Interface edits to an antibody Fv designed against FeoC

The target is the iron transporter FeoC.

Target sequence: MIISELKEYIQQHQGVSRDELARHFALSEDGVEAMLGIWIRKGKLSQTIELDKRRNIRKIRYHWNEPDQIPLTIIQ

Starting Fv, with heavy (HC) and light (LC) chains each numbered sequentially: VH: EVQLVESGGGLVQPDGSLRLSCAVSGYPSNMPFEMNWIRQTPGKGLEWVASVLTEDFIDYNPSVKGRITISRDGSKNTFYLQMNSLRAEDTAVYYCAKTGFKSGSNFLGVWGQGTLVTVSS VL: DIQLTQSPSSLSASVGDRVTITCRASKSISDDGKNSLNWYQQKPGRAPKLLIYAASRLQSGVPSRFSGSGSGTDFTLTISSLQPEDFATYYCQQGYDYPLTFGQGTKVEIK

Folding the sequences together gives this model.
Amino acid sequence: MIISELKEYIQQHQGVSRDELARHFALSEDGVEAMLGIWIRKGKLSQTIELDKRRNIRKIRYHWNEPDQIPLTIIQ
Amino acid sequence: EVQLVESGGGLVQPDGSLRLSCAVSGYPSNMPFEMNWIRQTPGKGLEWVASVLTEDFIDYNPSVKGRITISRDGSKNTFYLQMNSLRAEDTAVYYCAKTGFKSGSNFLGVWGQGTLVTVSS
Amino acid sequence: DIQLTQSPSSLSASVGDRVTITCRASKSISDDGKNSLNWYQQKPGRAPKLLIYAASRLQSGVPSRFSGSGSGTDFTLTISSLQPEDFATYYCQQGYDYPLTFGQGTKVEIK
């Protein structure tokens, strides 16, 4: 199942960007975000935002959470 | 789908205050995103007012800094624009708009329908 | 602050015409091959709608008759064959630096 493959890939590549996931699995970035939303809502997956020096979004990254880990929101 | 609904507009006296709300549906409340307020007048067109990503990442247009505060209800997907010391030039339709990000680029991808603020003497 | 100047301010054209709108920035809004210029369509009484992002990328659900080009300071929105539903005002917007800024708009009227 593509959702399970996404999970395994993120677990193996912590901090992987949404554009890398989209390229690797031949999905749109919107499609990746939609598929991962369930895990984010349940607190199992964190989506973080990497900013550039002008405070624009540069990357969207994913981290599989350990139990009781506080989700990280911003990296910059 | 993601939907934004503004509310709280109306008629207000000069030097008065008003709080606008932007309710977000169709997007997880614990997924980070940037919300923007944009206003529009016939004379000045579209003007960016403020953006919020987190409490530590807030930007204001210099023209409104000190009079306007953007914020978010922590447990709800609702954003606010607190407007104080209102002036005639603040009369506008106010939109909220969610920042989108694709292919390395930022844009205003989803907009509400707007709420009218009228400041009259 | 980055000023955006659109040309023309208004135009009238017939259905089927090719329409070109330009947007010029007061400084370069390109960096590392990225063009921080977006185009929006607004119909009377409605919110703006994203058409083009990153100067040339078509937003999902936008008809392919819309296209964008340009880099640096000079950008163009093209409607290859104007349709009756394309009667609207068009805005460019830069996302390079805060404050975010918009062009003054181009009103497209159909004869």

All structures and binding outcomes described here are computed predictions, and none has been measured experimentally.

1. If HC P28F + LC Y96L is introduced, binding is predicted to weaken. HC Pro28 rests against target Arg41, which phenylalanine only grazes, and the nearby hydrogen bonds from HC Tyr27 to target Glu33 and from HC Asn30 to target Ile40 disappear. LC Leu96 still lies against target Arg54 but lacks the tyrosine's backbone hydrogen bond to it. Either edit could be responsible, and the starting design remains the baseline.

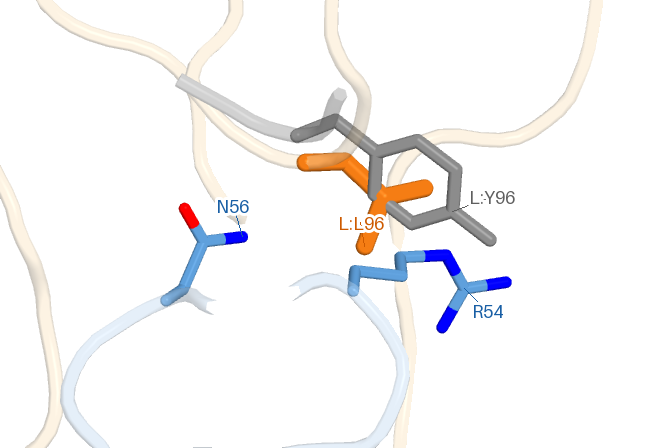
LC Y96L beside target Arg54 and Asn56, with the old side chain in gray, the new one in orange and target residues in blue. These views use one predicted model apiece and draw its polar contacts as dashes; the description keeps to bonds found in a majority of the models.

2. For HC F101Y + LC L100W, the predicted effect on binding is neutral. HC Tyr101 keeps the phenylalanine's backbone hydrogen bond to target Arg18 and its packing along target Ile57 to Ile60, and adds a hydrogen bond to the backbone of target Arg58. LC Leu100 has no stable contact, and tryptophan merely brushes target Asn56. The added bond brings no evident benefit, and neither edit is kept.

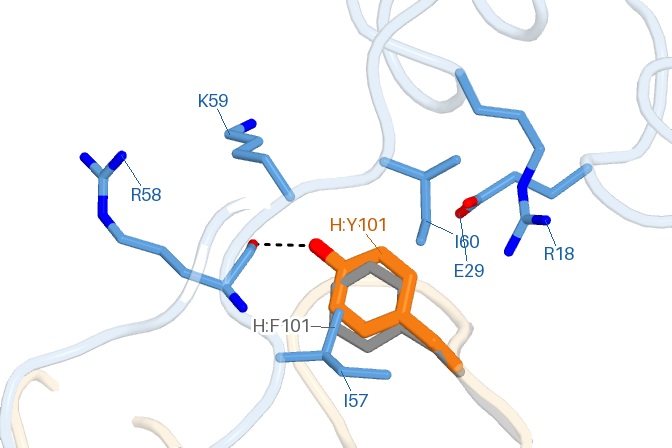
HC F101Y with target Arg18, Glu29 and Ile57 to Ile60.

3. The binder bearing HC F57L + HC F101L is predicted to underperform the baseline. HC Leu101 preserves the phenylalanine's contacts. HC Phe57, however, lies against target Leu51 and Ile74, whereas leucine meets only target Ile75, and HC Leu53 also leaves target Ile49. Poorer coverage of this hydrophobic patch is the likelier cause, although the round does not separate the edits.

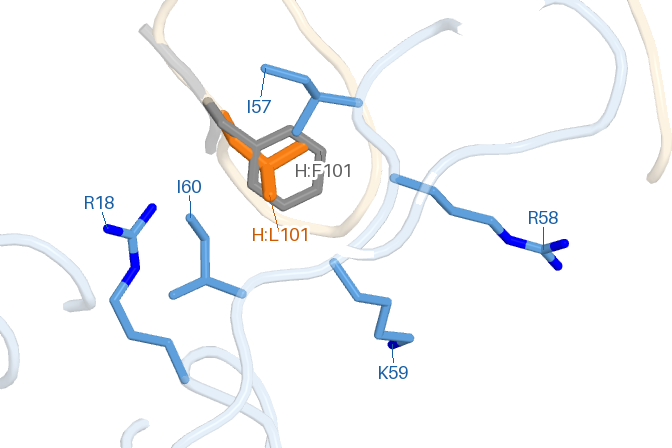
HC F101L with target Arg18 and Ile57 to Ile60.

4. Predicted binding after HC N30G + HC F101Y is far worse than that of the baseline. HC Asn30 touches target Ile40 and hydrogen bonds to its backbone, while glycine, lacking a side chain, scarcely reaches it. The neighbouring HC Pro28 and HC Met31 lose target Arg41 and Gln47, respectively. HC Tyr101 behaves much as in round 2, so suspicion falls on the glycine, which may also loosen the first HC loop.

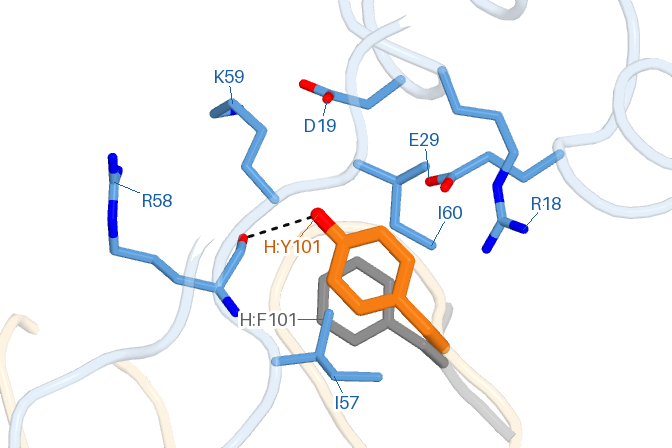
HC F101Y with target Arg18, Asp19, Glu29 and Ile57 to Ile60.

5. If HC P32I + LC G95T is introduced, binding is expected to improve. HC Ile32 retains the proline's packing against target Ile49 and Thr73, and its contact with target Gln47 becomes a backbone hydrogen bond. Proline has no amide hydrogen and restricts the main chain, so its removal plausibly allows pairing with this target strand. LC Thr95 keeps the glycine's backbone bond to target Asn56. Neither edit is tested alone, and both enter the baseline.

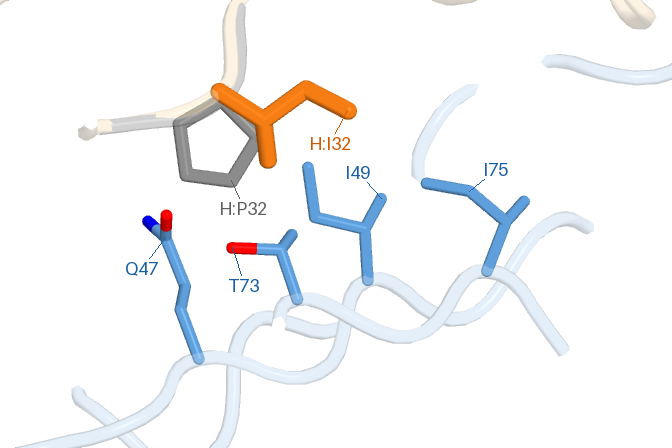
HC P32I with target Gln47, Ile49, Thr73 and Ile75.

6. The prediction for HC P28I + HC L53Y is strongly unfavorable. HC Leu53 now sits against target Leu51 and Ile75, and tyrosine keeps these while also reaching target Ile57. HC Ile28, though, all but gives up the proline's contact with target Arg41. HC Tyr27 releases target Glu33, and HC Asn30 no longer packs against target Ile40. The disturbance resembles round 1, but the bulkier tyrosine may carry its own cost.

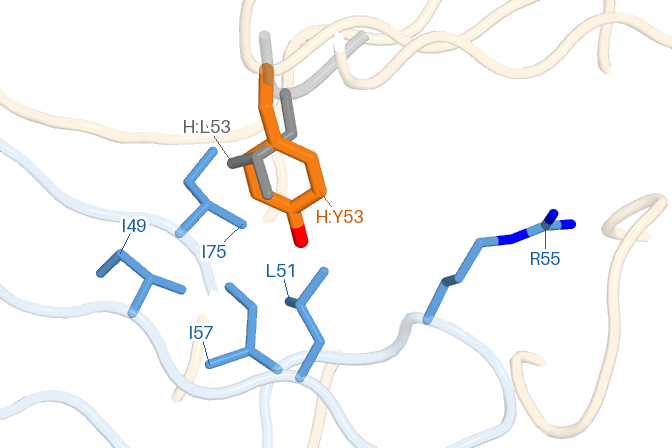
HC L53Y with target Ile49, Leu51, Arg55, Ile57 and Ile75.

7. With HC P28I + HC T54S, the binder is predicted to fall short of the baseline. HC Ile28 loses target Arg41 and finds no lasting partner, and HC Tyr27 again parts from target Glu33. HC Ser54, lacking the threonine's methyl group, retains only a trace of the contact with target Ile75. The recurring losses suggest that the rigid ring of HC Pro28 helps position its loop.

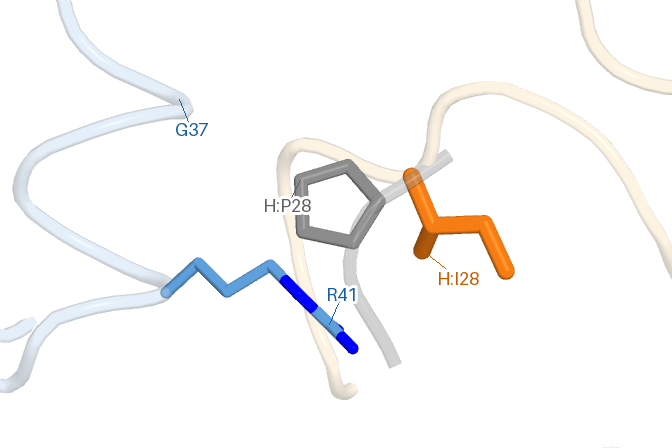
HC P28I with target Gly37 and Arg41.

8. Computed binding after HC I32Y + LC D97W is worse than that of the baseline. HC Tyr32 still meets target Thr73 but forfeits the isoleucine's packing against target Ile49 and its backbone hydrogen bond to target Gln47. Aspartate and tryptophan at LC 97 both lie against target Arg54. The tyrosine ring may be too large to fit beside the strand, though removing a negative charge near the arginine could also matter.

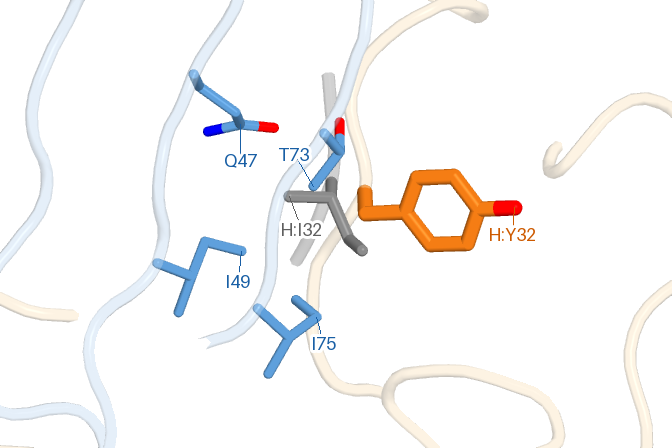
HC I32Y with target Gln47, Ile49, Thr73 and Ile75.

9. If HC I32Y + LC Y96E is introduced, binding is expected to weaken. HC Tyr32 again loses target Gln47 and Ile49. LC Glu96 exchanges the tyrosine's packing against target Arg54 for a salt bridge and drops the backbone hydrogen bond to target Asn56. The same losses alongside different LC edits implicate HC Tyr32, and the new charge pair does not rescue the design.

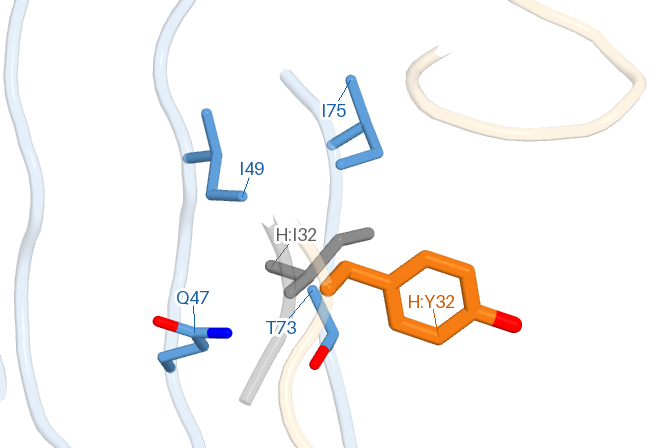
HC I32Y beside target Gln47, Ile49, Thr73 and Ile75.

10. For LC T95A + LC Y98R, the predicted effect is favorable. LC Ala95 holds the same backbone hydrogen bond to target Asn56 as threonine. Where LC Tyr98 leans on target Arg55, arginine hydrogen bonds to that residue's backbone, and HC Lys102 gains packing against target Asp30. A long, flexible donor may suit the exposed carbonyls of this target loop despite its positive charge. The credit cannot be divided, and both edits are carried forward.

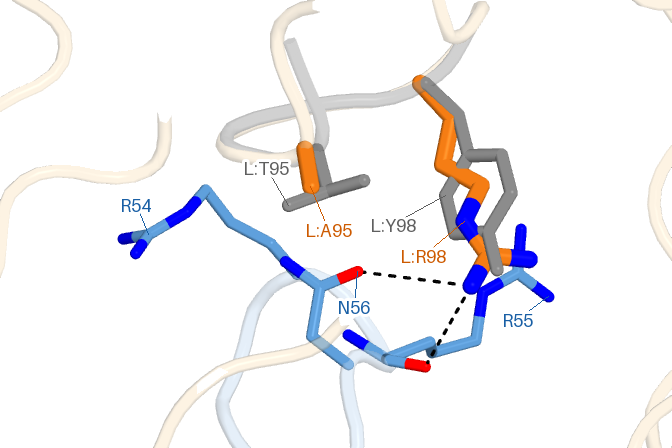
LC T95A + LC Y98R with target Arg54, Arg55 and Asn56.

11. The binder bearing HC D59N + HC F101S is predicted to perform like the baseline. Uncharged HC Asn59 loses the aspartate's salt bridge to target Arg55. HC Ser101 keeps the backbone bond to target Arg18 and contact with target Ile57, but no longer covers target Arg58 to Ile60. New hydrogen bonds, including HC Asp56 to target Arg55 and HC Ser103 to target Glu29, may compensate, or the lost contacts may contribute little. The baseline stands.

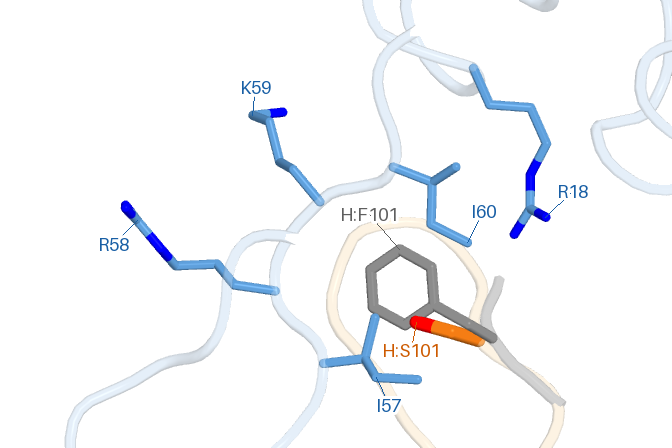
HC F101S with target Arg18 and Ile57 to Ile60.

12. Modelled binding after HC D59E + HC S103N is on par with that of the baseline. HC Glu59 preserves the aspartate's salt bridge to target Arg55, the flexible partners presumably absorbing the extra length. HC Asn103, like serine, bonds to target Glu29 through its backbone, which need not depend on the side chain. Neither edit is retained.

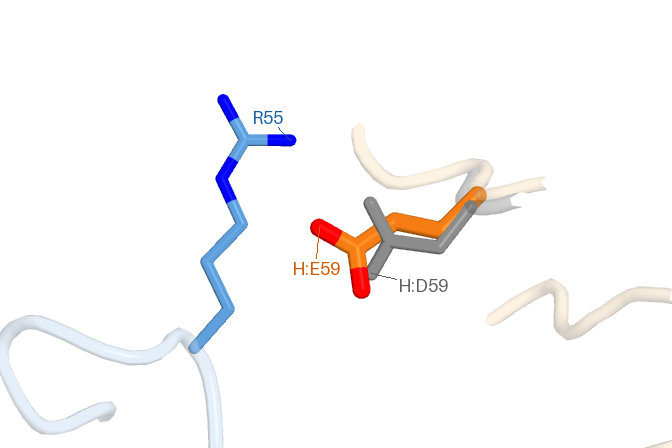
HC D59E with target Arg55.

13. If HC N30W + HC E34P is introduced, binding is predicted to improve. HC Trp30 leaves the asparagine's site at target Ile40, spreads across target Leu45, Ser46, Pro71 and Leu72, and forms a backbone hydrogen bond to target Thr73. HC Pro34 settles against target Ile57, whereas glutamate has no stable partner. HC Ile32 adds a backbone bond to target Thr73, and HC Pro28 shifts from target Arg41 to Ile40. The pair probably buries more nonpolar surface and improves main-chain pairing, and both edits join the baseline.

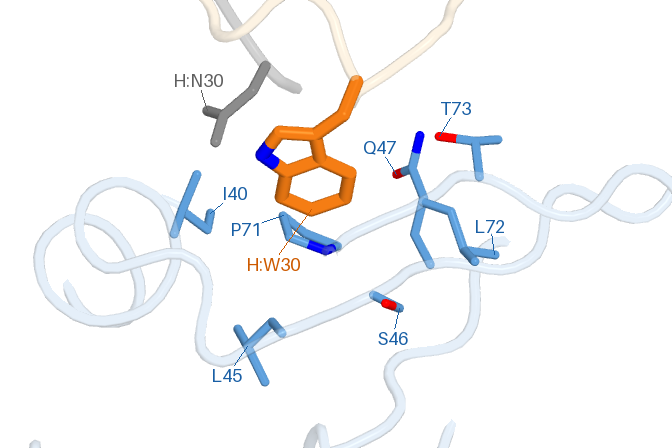
HC N30W with target Ile40, Leu45 to Gln47 and Pro71 to Thr73.

14. The prediction for HC F57W + HC I58P is neutral. HC Trp57 covers target Leu51 and Ile75 just as phenylalanine does, suggesting that the smaller ring already suffices for this patch. HC Ile58 only grazes target Arg55, so little is sacrificed when proline makes no lasting contact. The baseline is unchanged.

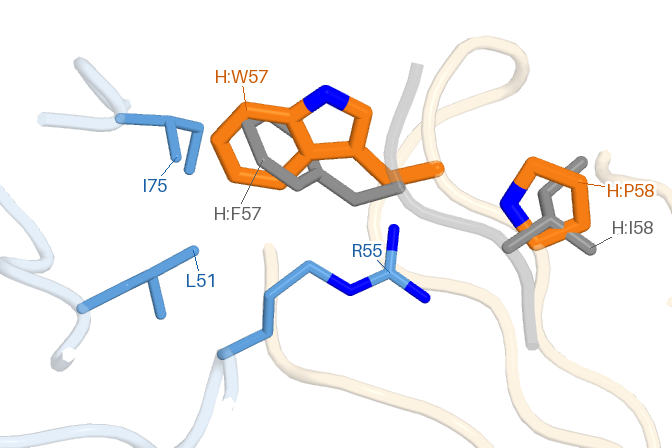
HC F57W + HC I58P with target Leu51, Arg55 and Ile75.

15. The binder bearing HC D59G + LC A95I is predicted to roughly match the baseline. HC Gly59 gives up the salt bridge to target Arg55, while LC Ile95 keeps the alanine's backbone bond to target Asn56. LC Arg98 loses its hydrogen bonds to target Arg55 and Asn56, and LC Ser60 gains one to target Asp30, perhaps offsetting the loss. As in round 11, the salt bridge appears dispensable. The edits are not adopted.

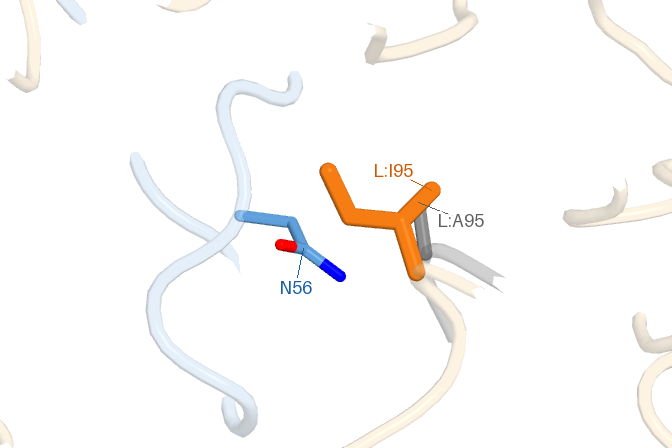
LC A95I with target Asn56.

The best design is the baseline from round 13, which carries HC N30W + HC P32I + HC E34P + LC G95A + LC Y98R. It is predicted to bind far better than the starting Fv, and its interface is modelled with confidence.

Final sequence: VH: EVQLVESGGGLVQPDGSLRLSCAVSGYPSWMIFPMNWIRQTPGKGLEWVASVLTEDFIDYNPSVKGRITISRDGSKNTFYLQMNSLRAEDTAVYYCAKTGFKSGSNFLGVWGQGTLVTVSS VL: DIQLTQSPSSLSASVGDRVTITCRASKSISDDGKNSLNWYQQKPGRAPKLLIYAASRLQSGVPSRFSGSGSGTDFTLTISSLQPEDFATYYCQQAYDRPLTFGQGTKVEIK

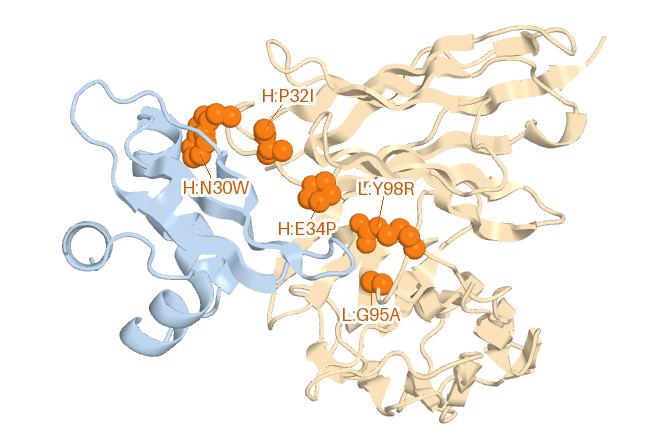
The whole final complex, with the target in pale blue, the binder in pale orange and side chains that differ from the start as orange spheres.

The predictions favor a binder whose first HC loop combines nonpolar packing with backbone hydrogen bonds to target Gln47 and Thr73, although paired edits make each residue's role an inference. The preferred arrangement has a broad tryptophan at HC 30 over target Leu45, Pro71 and Leu72, a branched aliphatic isoleucine at HC 32, and prolines at HC 28 and HC 34 against target Ile40 and Ile57. The hydrophobic patch at target Leu51 and Ile75 is well served by HC Leu53 and an aromatic ring at HC 57, either phenylalanine or tryptophan.

At the target loop from Arg54 to Asn56, the favored design keeps the salt bridge from LC Asp31, the packing and backbone bonds of LC Tyr96, and hydrogen bonds from LC Arg98. Several positions that bond through their backbone, namely LC 95, HC 101 and HC 103, appear to tolerate different side chains, and HC 59 does not seem to need its charge.

The predictions argue most clearly against replacing HC Pro28 with a bulky hydrophobic residue, reducing HC 30 to glycine, or placing tyrosine at HC 32. More tentatively, they disfavor leucine at HC 57, tyrosine at HC 53 and the loss of the aromatic ring at LC 96.